# Reading a Greasy Helical Site: Lecture Notes on a Nanobody Against a Bacterial Lysozyme

The target is a lysozyme from *Prosthecobacter*, an enzyme of the family that cuts bacterial cell walls. The binder is a nanobody, a single antibody domain that reaches its target mainly through three loops, CDR1, CDR2 and CDR3. The site is mostly nonpolar helix surface: small alanines beside larger greasy side chains, with a few polar groups at the edges. The chemical problem is to cover the greasy part with side chains of the right size while giving the polar groups suitable partners.

Every structure and every change in binding described here is a model's prediction, not an observation. Residues are numbered straight along each chain, not by an antibody scheme.

Target sequence: MPRQVNNATLELVRSFEGLYLEAYRDEAGVWTIGYGHTGFDIAGGAVKPGRKLADENEALAILRVDLDNVAKDVEKLLLIRPKAELNDNQFGALVSFAFNVGIGNLEKSALLRRLNGRDYLGTIPEFAKWNRCNGKVLRGLTRRRNAEAALFCSFPPPVISAS

Starting nanobody sequence: QVQLQESGGGLVQAGGSLRLSCAVSGISVGLSLIYWYRQAPGKQRELVAIINPFNGTMYADSAKGRFTISRDNTKNTVYLQMDNLKPEDTAVYYCNAGDVVDDYWGQGTQVTVSS

Folding the sequences together gives this model.
Amino acid sequence: MPRQVNNATLELVRSFEGLYLEAYRDEAGVWTIGYGHTGFDIAGGAVKPGRKLADENEALAILRVDLDNVAKDVEKLLLIRPKAELNDNQFGALVSFAFNVGIGNLEKSALLRRLNGRDYLGTIPEFAKWNRCNGKVLRGLTRRRNAEAALFCSFPPPVISAS
Amino acid sequence: QVQLQESGGGLVQAGGSLRLSCAVSGISVGLSLIYWYRQAPGKQRELVAIINPFNGTMYADSAKGRFTISRDNTKNTVYLQMDNLKPEDTAVYYCNAGDVVDDYWGQGTQVTVSS
């Protein structure tokens, strides 16, 4: 079964993408809608001029599908076994990163190389290195990378039977 | 603009304790990831401890159970409490922040643990 992201990851991505109920062109000229969606949505429609979403719930449904698709790609790049060694916050941080910077950039990153070598601690500072757009450091990307790094080093409480 | 200044190092016998301080300016330690690294002579710099803005912490295996990272937001200072020190903890200790690029390092603070 494909691994899904936890709610902490969904909230992180949602907080940085902003909600757009009408299609718009981003800085690269790509038609975008909802929470950063640029391809086909769950209804099978391409993002074209004039496309509208009914409400935030429709945008969230599209975002869930997008994150699940990125999660499949991230899983293919992970070499860690057993898979549960990587906790859901760590996995979600990788998915959020790949969603924003692209799976190809994750694949080439020192971040992934360190993680696949089980250098969990050394992985965390690597997020911050990915804060540029067109050669310029963007404060918004710095904040986003720091939030992903913070999620990566946040551990859920131990599960106990009487919790 | 961001400056980090380490202090609190010194000479201590094995089994002893030290508390390192990292005074930070230019950013808020309460909103940043703060790292402690160390570098022994002839070795690569290694990450020792991390604290995130939500008080989540991670430690290197060599430090777990002996070192504690903490912060005081009113003084904009991060601490590394080091207990039960061993000779292999001998190193220069550096702090760093998530908003600072890897190529900026201060002088650090020397910790020397005698056997």
């Amino acid at each position: 079964m494909p691994r899904q992201v936890n709610n902490a990851t969904l909230e992180l991505v949602r907080s940085f993408e902003g909600l757009y109920l009408e299609a718009y062109r981003d800085e690269a000229g790509v038609w975008t809608i909802g929470y950063g969606h640029t391809g086909f949505d769950i209804a099978g429609g391409a993002v074209k001029p004039g496309r509208k979403l009914a409400d935030e719930n429709e945008a969230l449904a599209i975002l869930r599908v997008d994150l699940d698709n990125v999660a499949k790609d991230v899983e293919k790049l992970l070499l860690i076994r057993p898979k549960a060694e990587l906790n859901d916050n760590q996995f979600g941080a990788l998915v959020s990163f790949a969603f924003n910077v692209g799976i190809g950039n994750l694949e080439k990153s020192a971040l992934l190389r360190r993680l696949n070598g089980r250098d969990y601690l050394g992985t965390i500072p690597e997020f911050a290195k990915w804060n540029r757009c067109n050669g310029k450091v963007l404060r918004g990307l710095t904040r986003r990378r720091n939030a992903e790094a913070a999620l990566f080093c946040s551990f859920p409480p131990p599960v106990i039977s009487a919790s | 603009q961001v400056q980090l200044q380490e202090s609190g190092g010194g000479l201590v016998q094995a089994g002893g304790s030290l508390r390192l301080s990292c005074a930070v300016s230019g950013i808020s330690v309460g909103l940043s990831l703060i790292y402690w690294y160390r570098q022994a002579p002839g070795k690569q710099r290694e990450l020792v401890a991390i604290i995130n803005p939500f008080n989540g912490t991670m430690y290197a295996d060599s430090a777990k159970g002996r070192f504690t990272i903490s912060r005081d937001n009113t003084k904009n200072t991060v601490y590394l409490q080091m207990d039960n020190l061993k000779p292999e903890d001998t190193a220069v200790y550096y702090c760093n922040a998530g908003d600072v690029v890897d190529d900026y390092w201060g002088q650090g603070t020397q910790v020397t643990v005698s056997s």

On the target, helix residues Y120, L121, I124, P125, A149, A150 and C153 form the greasy surface. N146 offers a polar group among them, and S154 and F155 lie in the adjoining loop. In the starting model, the binder's L33 and Y35 (CDR1), L47 (framework) and I50 and M58 (CDR2) cover the nonpolar part. N52 (CDR2) hydrogen-bonds to S154 and the backbone of A150, and D99 (CDR3) hydrogen-bonds to N146.

## 1. N to S at position 52, G to S at position 56

With both substitutions in the binder, the design is predicted to bind far better than the start, and it becomes the baseline. Both positions are in CDR2. N52 gives up its hydrogen bonds and its packing on A150, and S52 keeps only C153. S56 lightly touches C153, S154 and F155, where G56 brushed C153 alone, and the binder's P53 now packs on A150. These contacts do not clearly explain so large a gain, and the two substitutions are not separated.

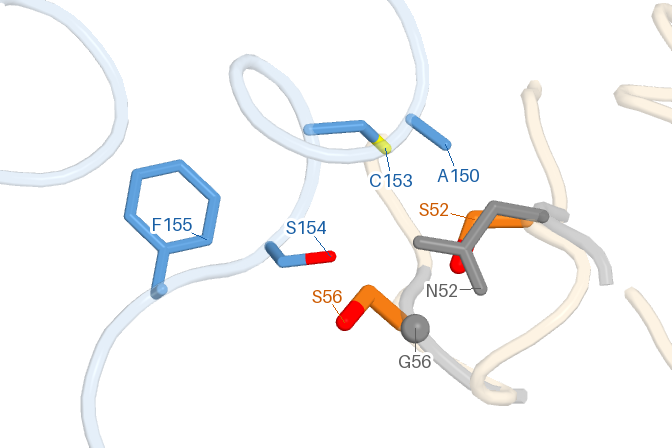
N52S and G56S in close-up, with the old side chains gray, the new ones orange and target residues A150, C153, S154 and F155 blue. Only one of the repeated predictions is pictured each time, with dashes for its possible hydrogen bonds; only those that persist from model to model count as bonds in the text.

## 2. Y to F at position 35, S to L at position 56

Annotation for this pair: strongly affinity-reducing, as predicted. The baseline stays. In the baseline, Y35 packs on I124 and P125, while S56 lightly touches C153, S154 and F155. With F35 and L56 the model no longer settles on a placement for the binder, so there are no new contacts to read. Y to F removes only a hydroxyl, whereas S to L swaps a small polar group for a greasy one beside S154. Either could matter.

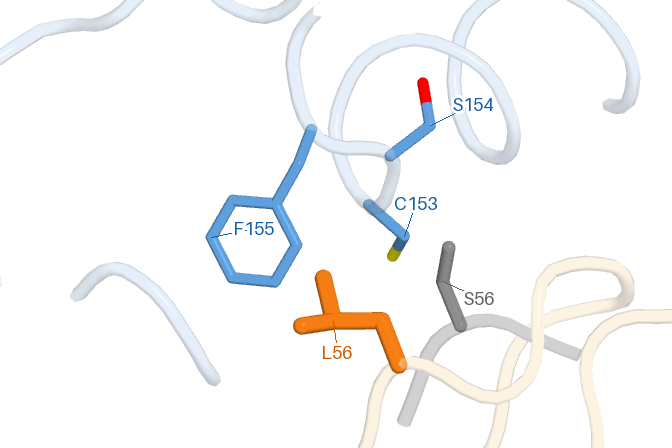
S56L in close-up, with target residues C153, S154 and F155.

## 3. S to T at position 56, G to D at position 98

The predicted interface score for this pair is far worse than the baseline's, so the baseline stays. T56 packs on C153 and F155, more firmly than S56 did. In CDR3, G98 only grazes N146, while D98 packs on A128 and N146. Elsewhere, M58 loses F155. More contact does not mean better predicted binding here. One possible reason is that D98 sets a polar, charged group against nonpolar A128.

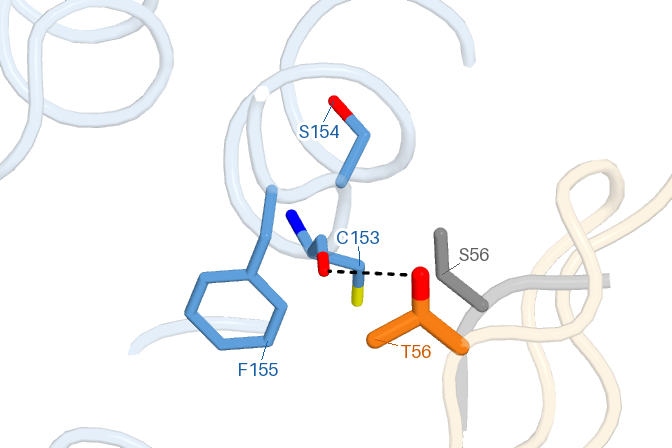
S56T in close-up, with target residues C153, S154 and F155.

## 4. Y to T at position 35, S to D at position 52, Y to D at position 59

Predicted call on this triple: it greatly reduces binding, and the baseline is unchanged. Y35 had packed on I124 and P125, S52 on C153, and Y59, at the end of CDR2, had lightly touched L121. None of the replacements has a reliable modelled position. The two new negative charges probably suit these nonpolar neighbors poorly, though the loss of the Y35 ring may contribute as much.

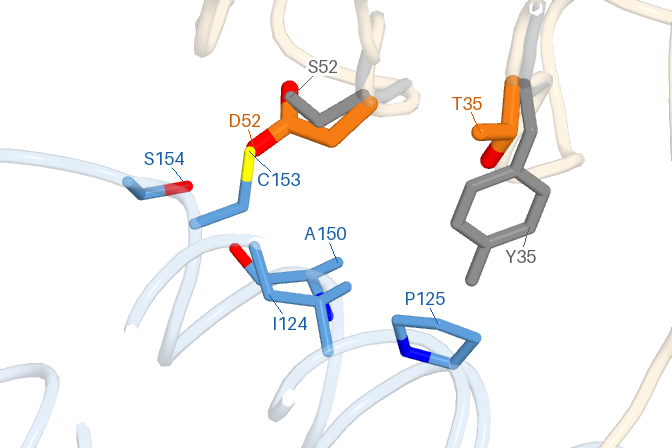
S52D and Y35T laid onto the earlier design's pose, with target residues I124, P125, A150, C153 and S154.

## 5. Y to S at position 35, F to A at position 54, D to T at position 102

With these three substitutions in the binder, the design is likely a far poorer binder than the baseline, which is kept. Y35 packs on I124 and P125, and F54 (CDR2) packs on A150. D102 (CDR3) has no lasting contact to lose. The model finds no dependable arrangement for the new design. The likely reason is the loss of two aromatic rings from a greasy surface, but the trial cannot say which ring counts more.

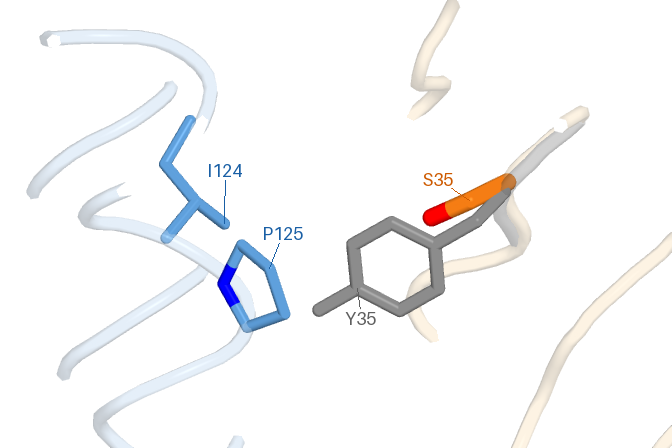
Y35S laid onto the earlier design's pose, with target residues I124 and P125.

## 6. S to R at position 56, G to N at position 98

Annotation for this pair: predicted to be strongly affinity-reducing. The baseline stands. R56 packs on C153 but no longer touches S154 or F155. N98 trades a light touch on N146 for one on A128. Around them, F54 loses A150 and M58 loses F155. A long, charged arginine may fit poorly at this largely nonpolar edge, but N98 changes at the same time.

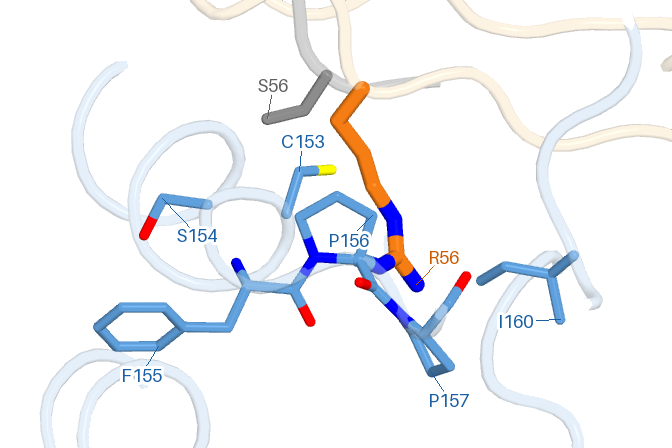
S56R in close-up, with target residues C153, S154, F155, P156, P157 and I160.

## 7. L to I at position 33, P to R at position 53, M to I at position 58

The interface score for this triple is predicted to be far worse than the baseline's, so nothing is carried forward. In the baseline, L33 packs on A149, A150 and C153, P53 on A150, and M58 on Y120, L121, I124 and F155. The new design has no trustworthy placement. R53 would bring charge toward the nonpolar A150, a plausible problem, but the two isoleucines also change the shape of the greasy surface.

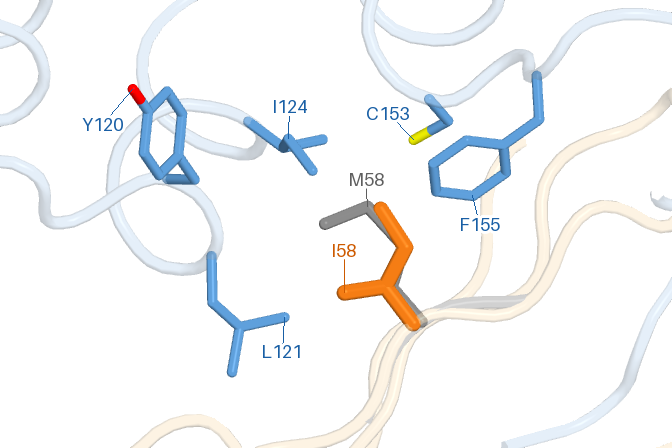
M58I in close-up, with target residues Y120, L121, I124, C153 and F155.

## 8. M to V at position 58, D to Q at position 102

Predicted call on this pair: it reduces binding. The baseline remains. V58 still packs on L121 and I124 but loses Y120 and F155. Position 102 has no steady target contact before or after. The natural inference is that valine is too short to cover everything methionine covers, although D102Q is not ruled out as a contributor.

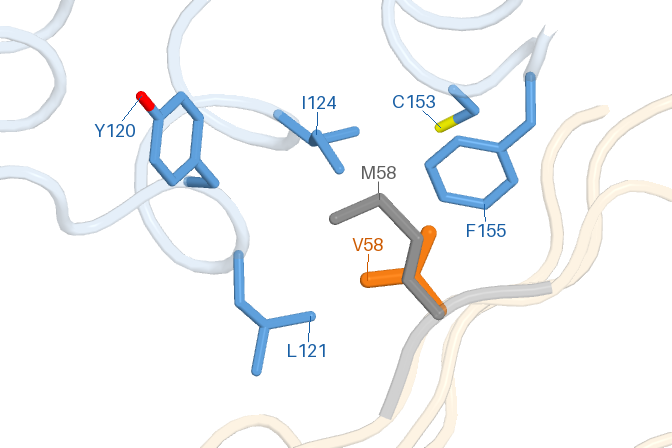
M58V in close-up, with target residues Y120, L121, I124, C153 and F155.

## 9. L to F at position 33

This lone substitution in the binder likely makes a poorer binder than the baseline, which stays. F33 keeps A149 and A150, gains N146 and F155, and loses C153. Its neighbors in CDR2 shift too: S52 moves from C153 to F155, F54 moves from A150 to P158, and P53 leaves A150. The larger ring probably makes its own contacts at the expense of those around it.

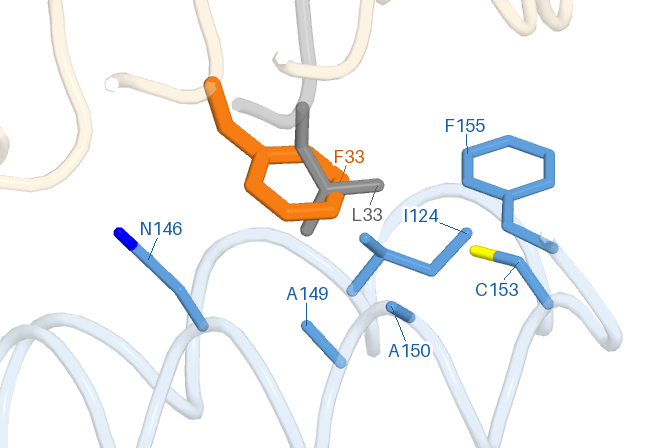
L33F in close-up, with target residues I124, N146, A149, A150, C153 and F155.

## 10. L to H at position 33

Annotation for this substitution: strongly affinity-reducing, by prediction. The baseline is kept. L33 packs on A149, A150 and C153, and with H33 the modelled complex loses its definition. Histidine is a polar ring, and it likely pays a price for being buried against alanines where leucine does not.

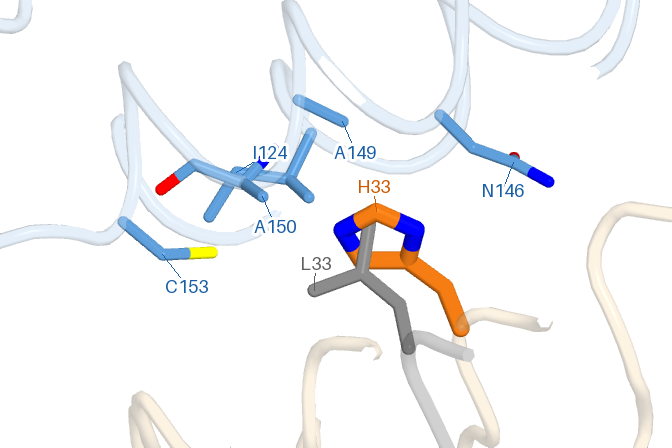
L33H in close-up, with target residues I124, N146, A149, A150 and C153.

## 11. S to N at position 56

The interface score for this substitution is predicted to be better than the baseline's, and N56 is carried forward. S56 lightly touches C153, S154 and F155, while N56 packs on all three. M58 loses F155 in exchange. Asparagine is larger than serine yet still polar and uncharged, which plausibly suits an edge that mixes S154 with greasy neighbors. As the only change, it earns the predicted gain by itself.

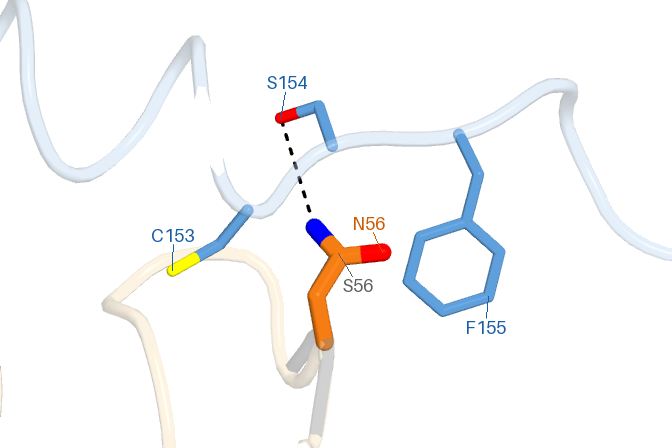
S56N in close-up, with target residues C153, S154 and F155.

## 12. L to M at position 33

Predicted call: this substitution enhances binding, and M33 joins N56 in the baseline. L33 packs on A149 and A150. M33 keeps both and adds N146, and the binder's D99 regains its hydrogen bond to N146. Methionine is long, flexible and unbranched, so it can probably extend along the alanines without the bulk of a ring.

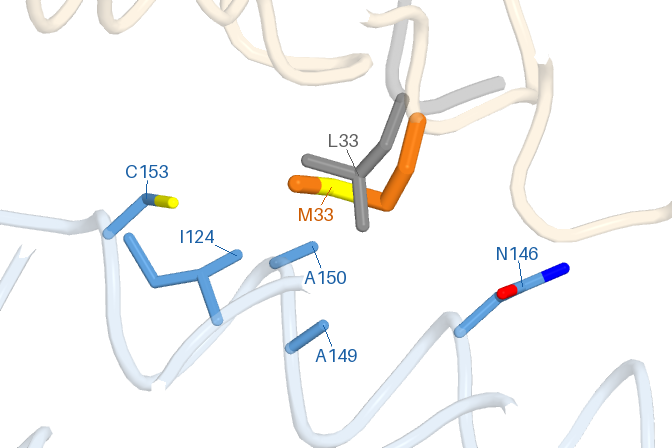
L33M in close-up, with target residues I124, N146, A149, A150 and C153.

## 13. M to F at position 33, F to Y at position 54

With this pair in the binder, the design is likely a poorer binder than the baseline, which stays. F33 keeps M33's contacts and adds F155, while Y54 packs on P158 instead of A150. S52 gains F155 and M58 gains C153. However, P53 leaves A150, and N56 swaps C153 for F155 and loses its hydrogen bond to S154. Again, a bulky ring at position 33 may disturb its neighbors, though Y54 could share the blame.

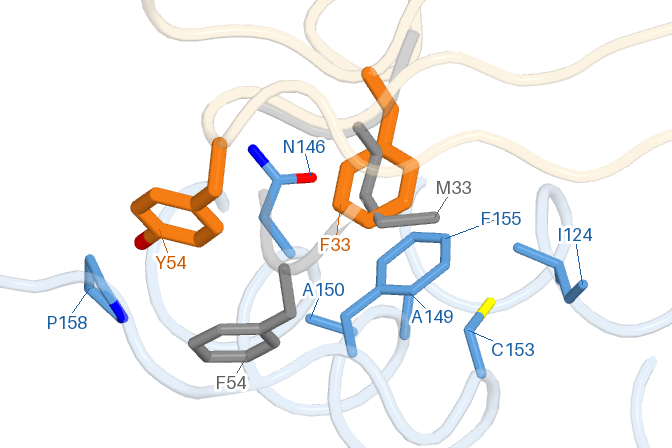
M33F and F54Y in close-up, with target residues I124, N146, A149, A150, C153, F155 and P158.

## 14. Y to M at position 35, I to Y at position 50, S to Y at position 52

Annotation for this triple: predicted to be strongly affinity-reducing. The baseline holds. Y35 packs on P125, I50 on L121 and I124, and S52 lightly touches C153. The model cannot place the new side chains with any assurance. Two added tyrosines probably bring more bulk than this part of CDR2 can take, but M35 also removes a ring that had been in use.

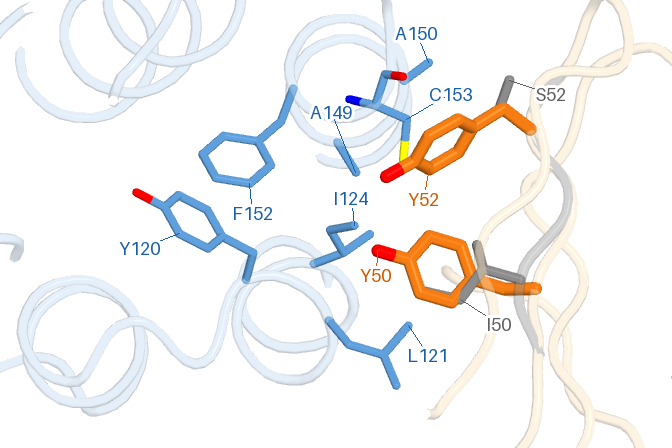
S52Y and I50Y laid onto the earlier design's pose, with target residues Y120, L121, I124, A149, A150, F152 and C153.

## 15. M to A at position 33

The interface score for this substitution is predicted to be far worse than the baseline's, so M33 stays. M33 packs on N146, A149 and A150, and with A33 no clear binding arrangement emerges. Alanine is nonpolar but very short, so it likely leaves those target residues uncovered. Being greasy is not enough at this position.

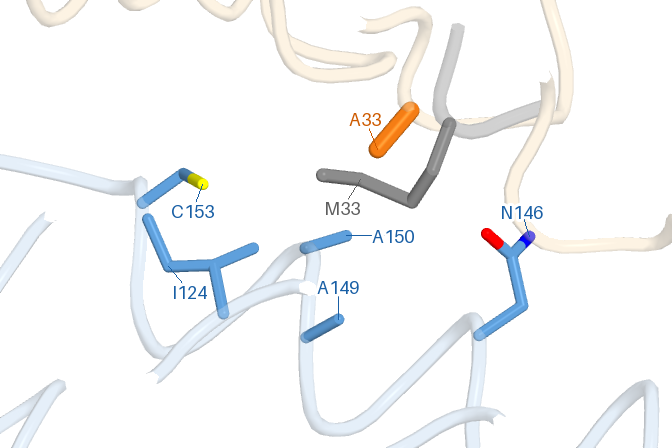
M33A in close-up, with target residues I124, N146, A149, A150 and C153.

## 16. Y to N at position 35, D to N at position 99

Predicted call on this pair: it greatly reduces binding, and the baseline is unchanged. Y35 packs on P125, and D99 hydrogen-bonds to N146. Both replacements end up without a reliable position. N35 puts a polar group where an aromatic ring had met proline, a likely mismatch. D99N removes a charge, and its share of the effect remains unknown.

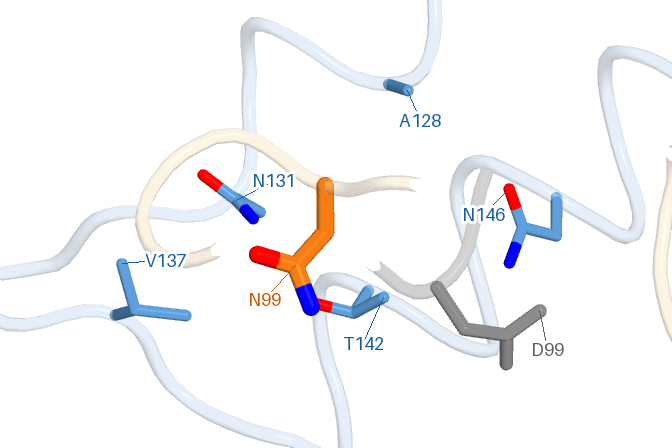
D99N laid onto the earlier design's pose, with target residues A128, N131, V137, T142 and N146.

## 17. S to N at position 52, V to L at position 101, D to L at position 103

With these three substitutions in the binder, the design is likely a better binder than the baseline, and all three are carried forward. S52 only grazes C153. N52 packs on A150 and C153 and hydrogen-bonds to S154 and the backbone of A150, as in the start. In CDR3, V101 and D103 have no steady contact, whereas L101 packs on P125 and A128 and L103 lightly touches R132. M58 gains C153, F54 loses A150, and D99 loses its hydrogen bond to N146. The added greasy and polar contacts plausibly outweigh those losses, but no single substitution can claim the gain.

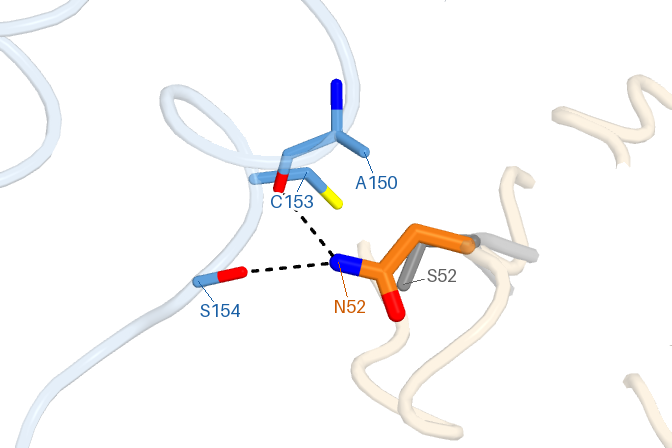
S52N in close-up, with target residues A150, C153 and S154.

## The best design

The last baseline is the best design overall and is predicted to bind far better than the start. It differs from the start by M33, N56, L101 and L103, and N52 is back to its original identity.

Final nanobody sequence: QVQLQESGGGLVQAGGSLRLSCAVSGISVGLSMIYWYRQAPGKQRELVAIINPFNNTMYADSAKGRFTISRDNTKNTVYLQMDNLKPEDTAVYYCNAGDVLDLYWGQGTQVTVSS

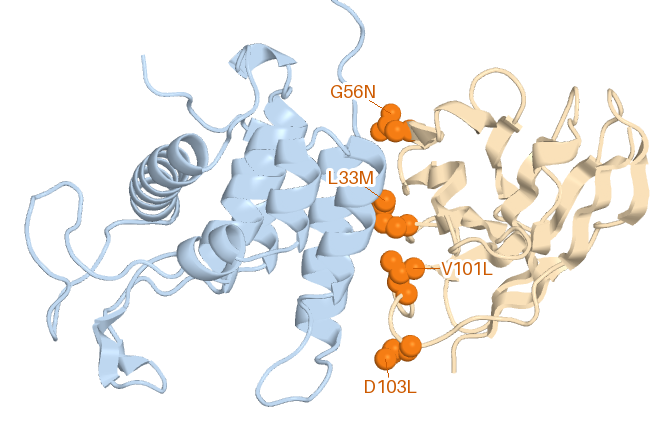
The whole final complex, with the target pale blue, the binder pale orange and the side chains that differ from the start shown as orange spheres.

## What this target wants from a binder

The predictions favor a greasy core with a polar rim. At position 33, facing A149 and A150, they favor a long, flexible, nonpolar side chain: methionine over leucine, with phenylalanine too bulky, alanine too short and histidine too polar. At position 58, methionine spans Y120, L121, I124, C153 and F155. Valine and isoleucine fare worse there, though never tested alone.

Tyrosine at position 35 packs on I124 and P125, and every design that replaces it is predicted to be far worse. Each carried other changes, so keeping it is prudent rather than proven. L47 and I50 cover L121 and its neighbors; L47 is never varied, and I50 only within a triple.

At the rim, asparagine at position 56 suits C153 and S154, and this preference rests on a substitution tested alone. Position 52 is less settled: serine arrives with one predicted gain and asparagine returns with another, each in company. In CDR3, leucine at position 101 offers a greasy partner for P125 and A128, and D102 ends up beside the target's K129, a sensible pairing of opposite charges.

What to avoid, on these predictions, is charge or excess bulk against the alanines and their greasy neighbors, and side chains added at G98, where both attempts fail in combination with changes at position 56. More contacts at one residue are no guarantee either: at position 33, phenylalanine gains some while its neighbors lose theirs.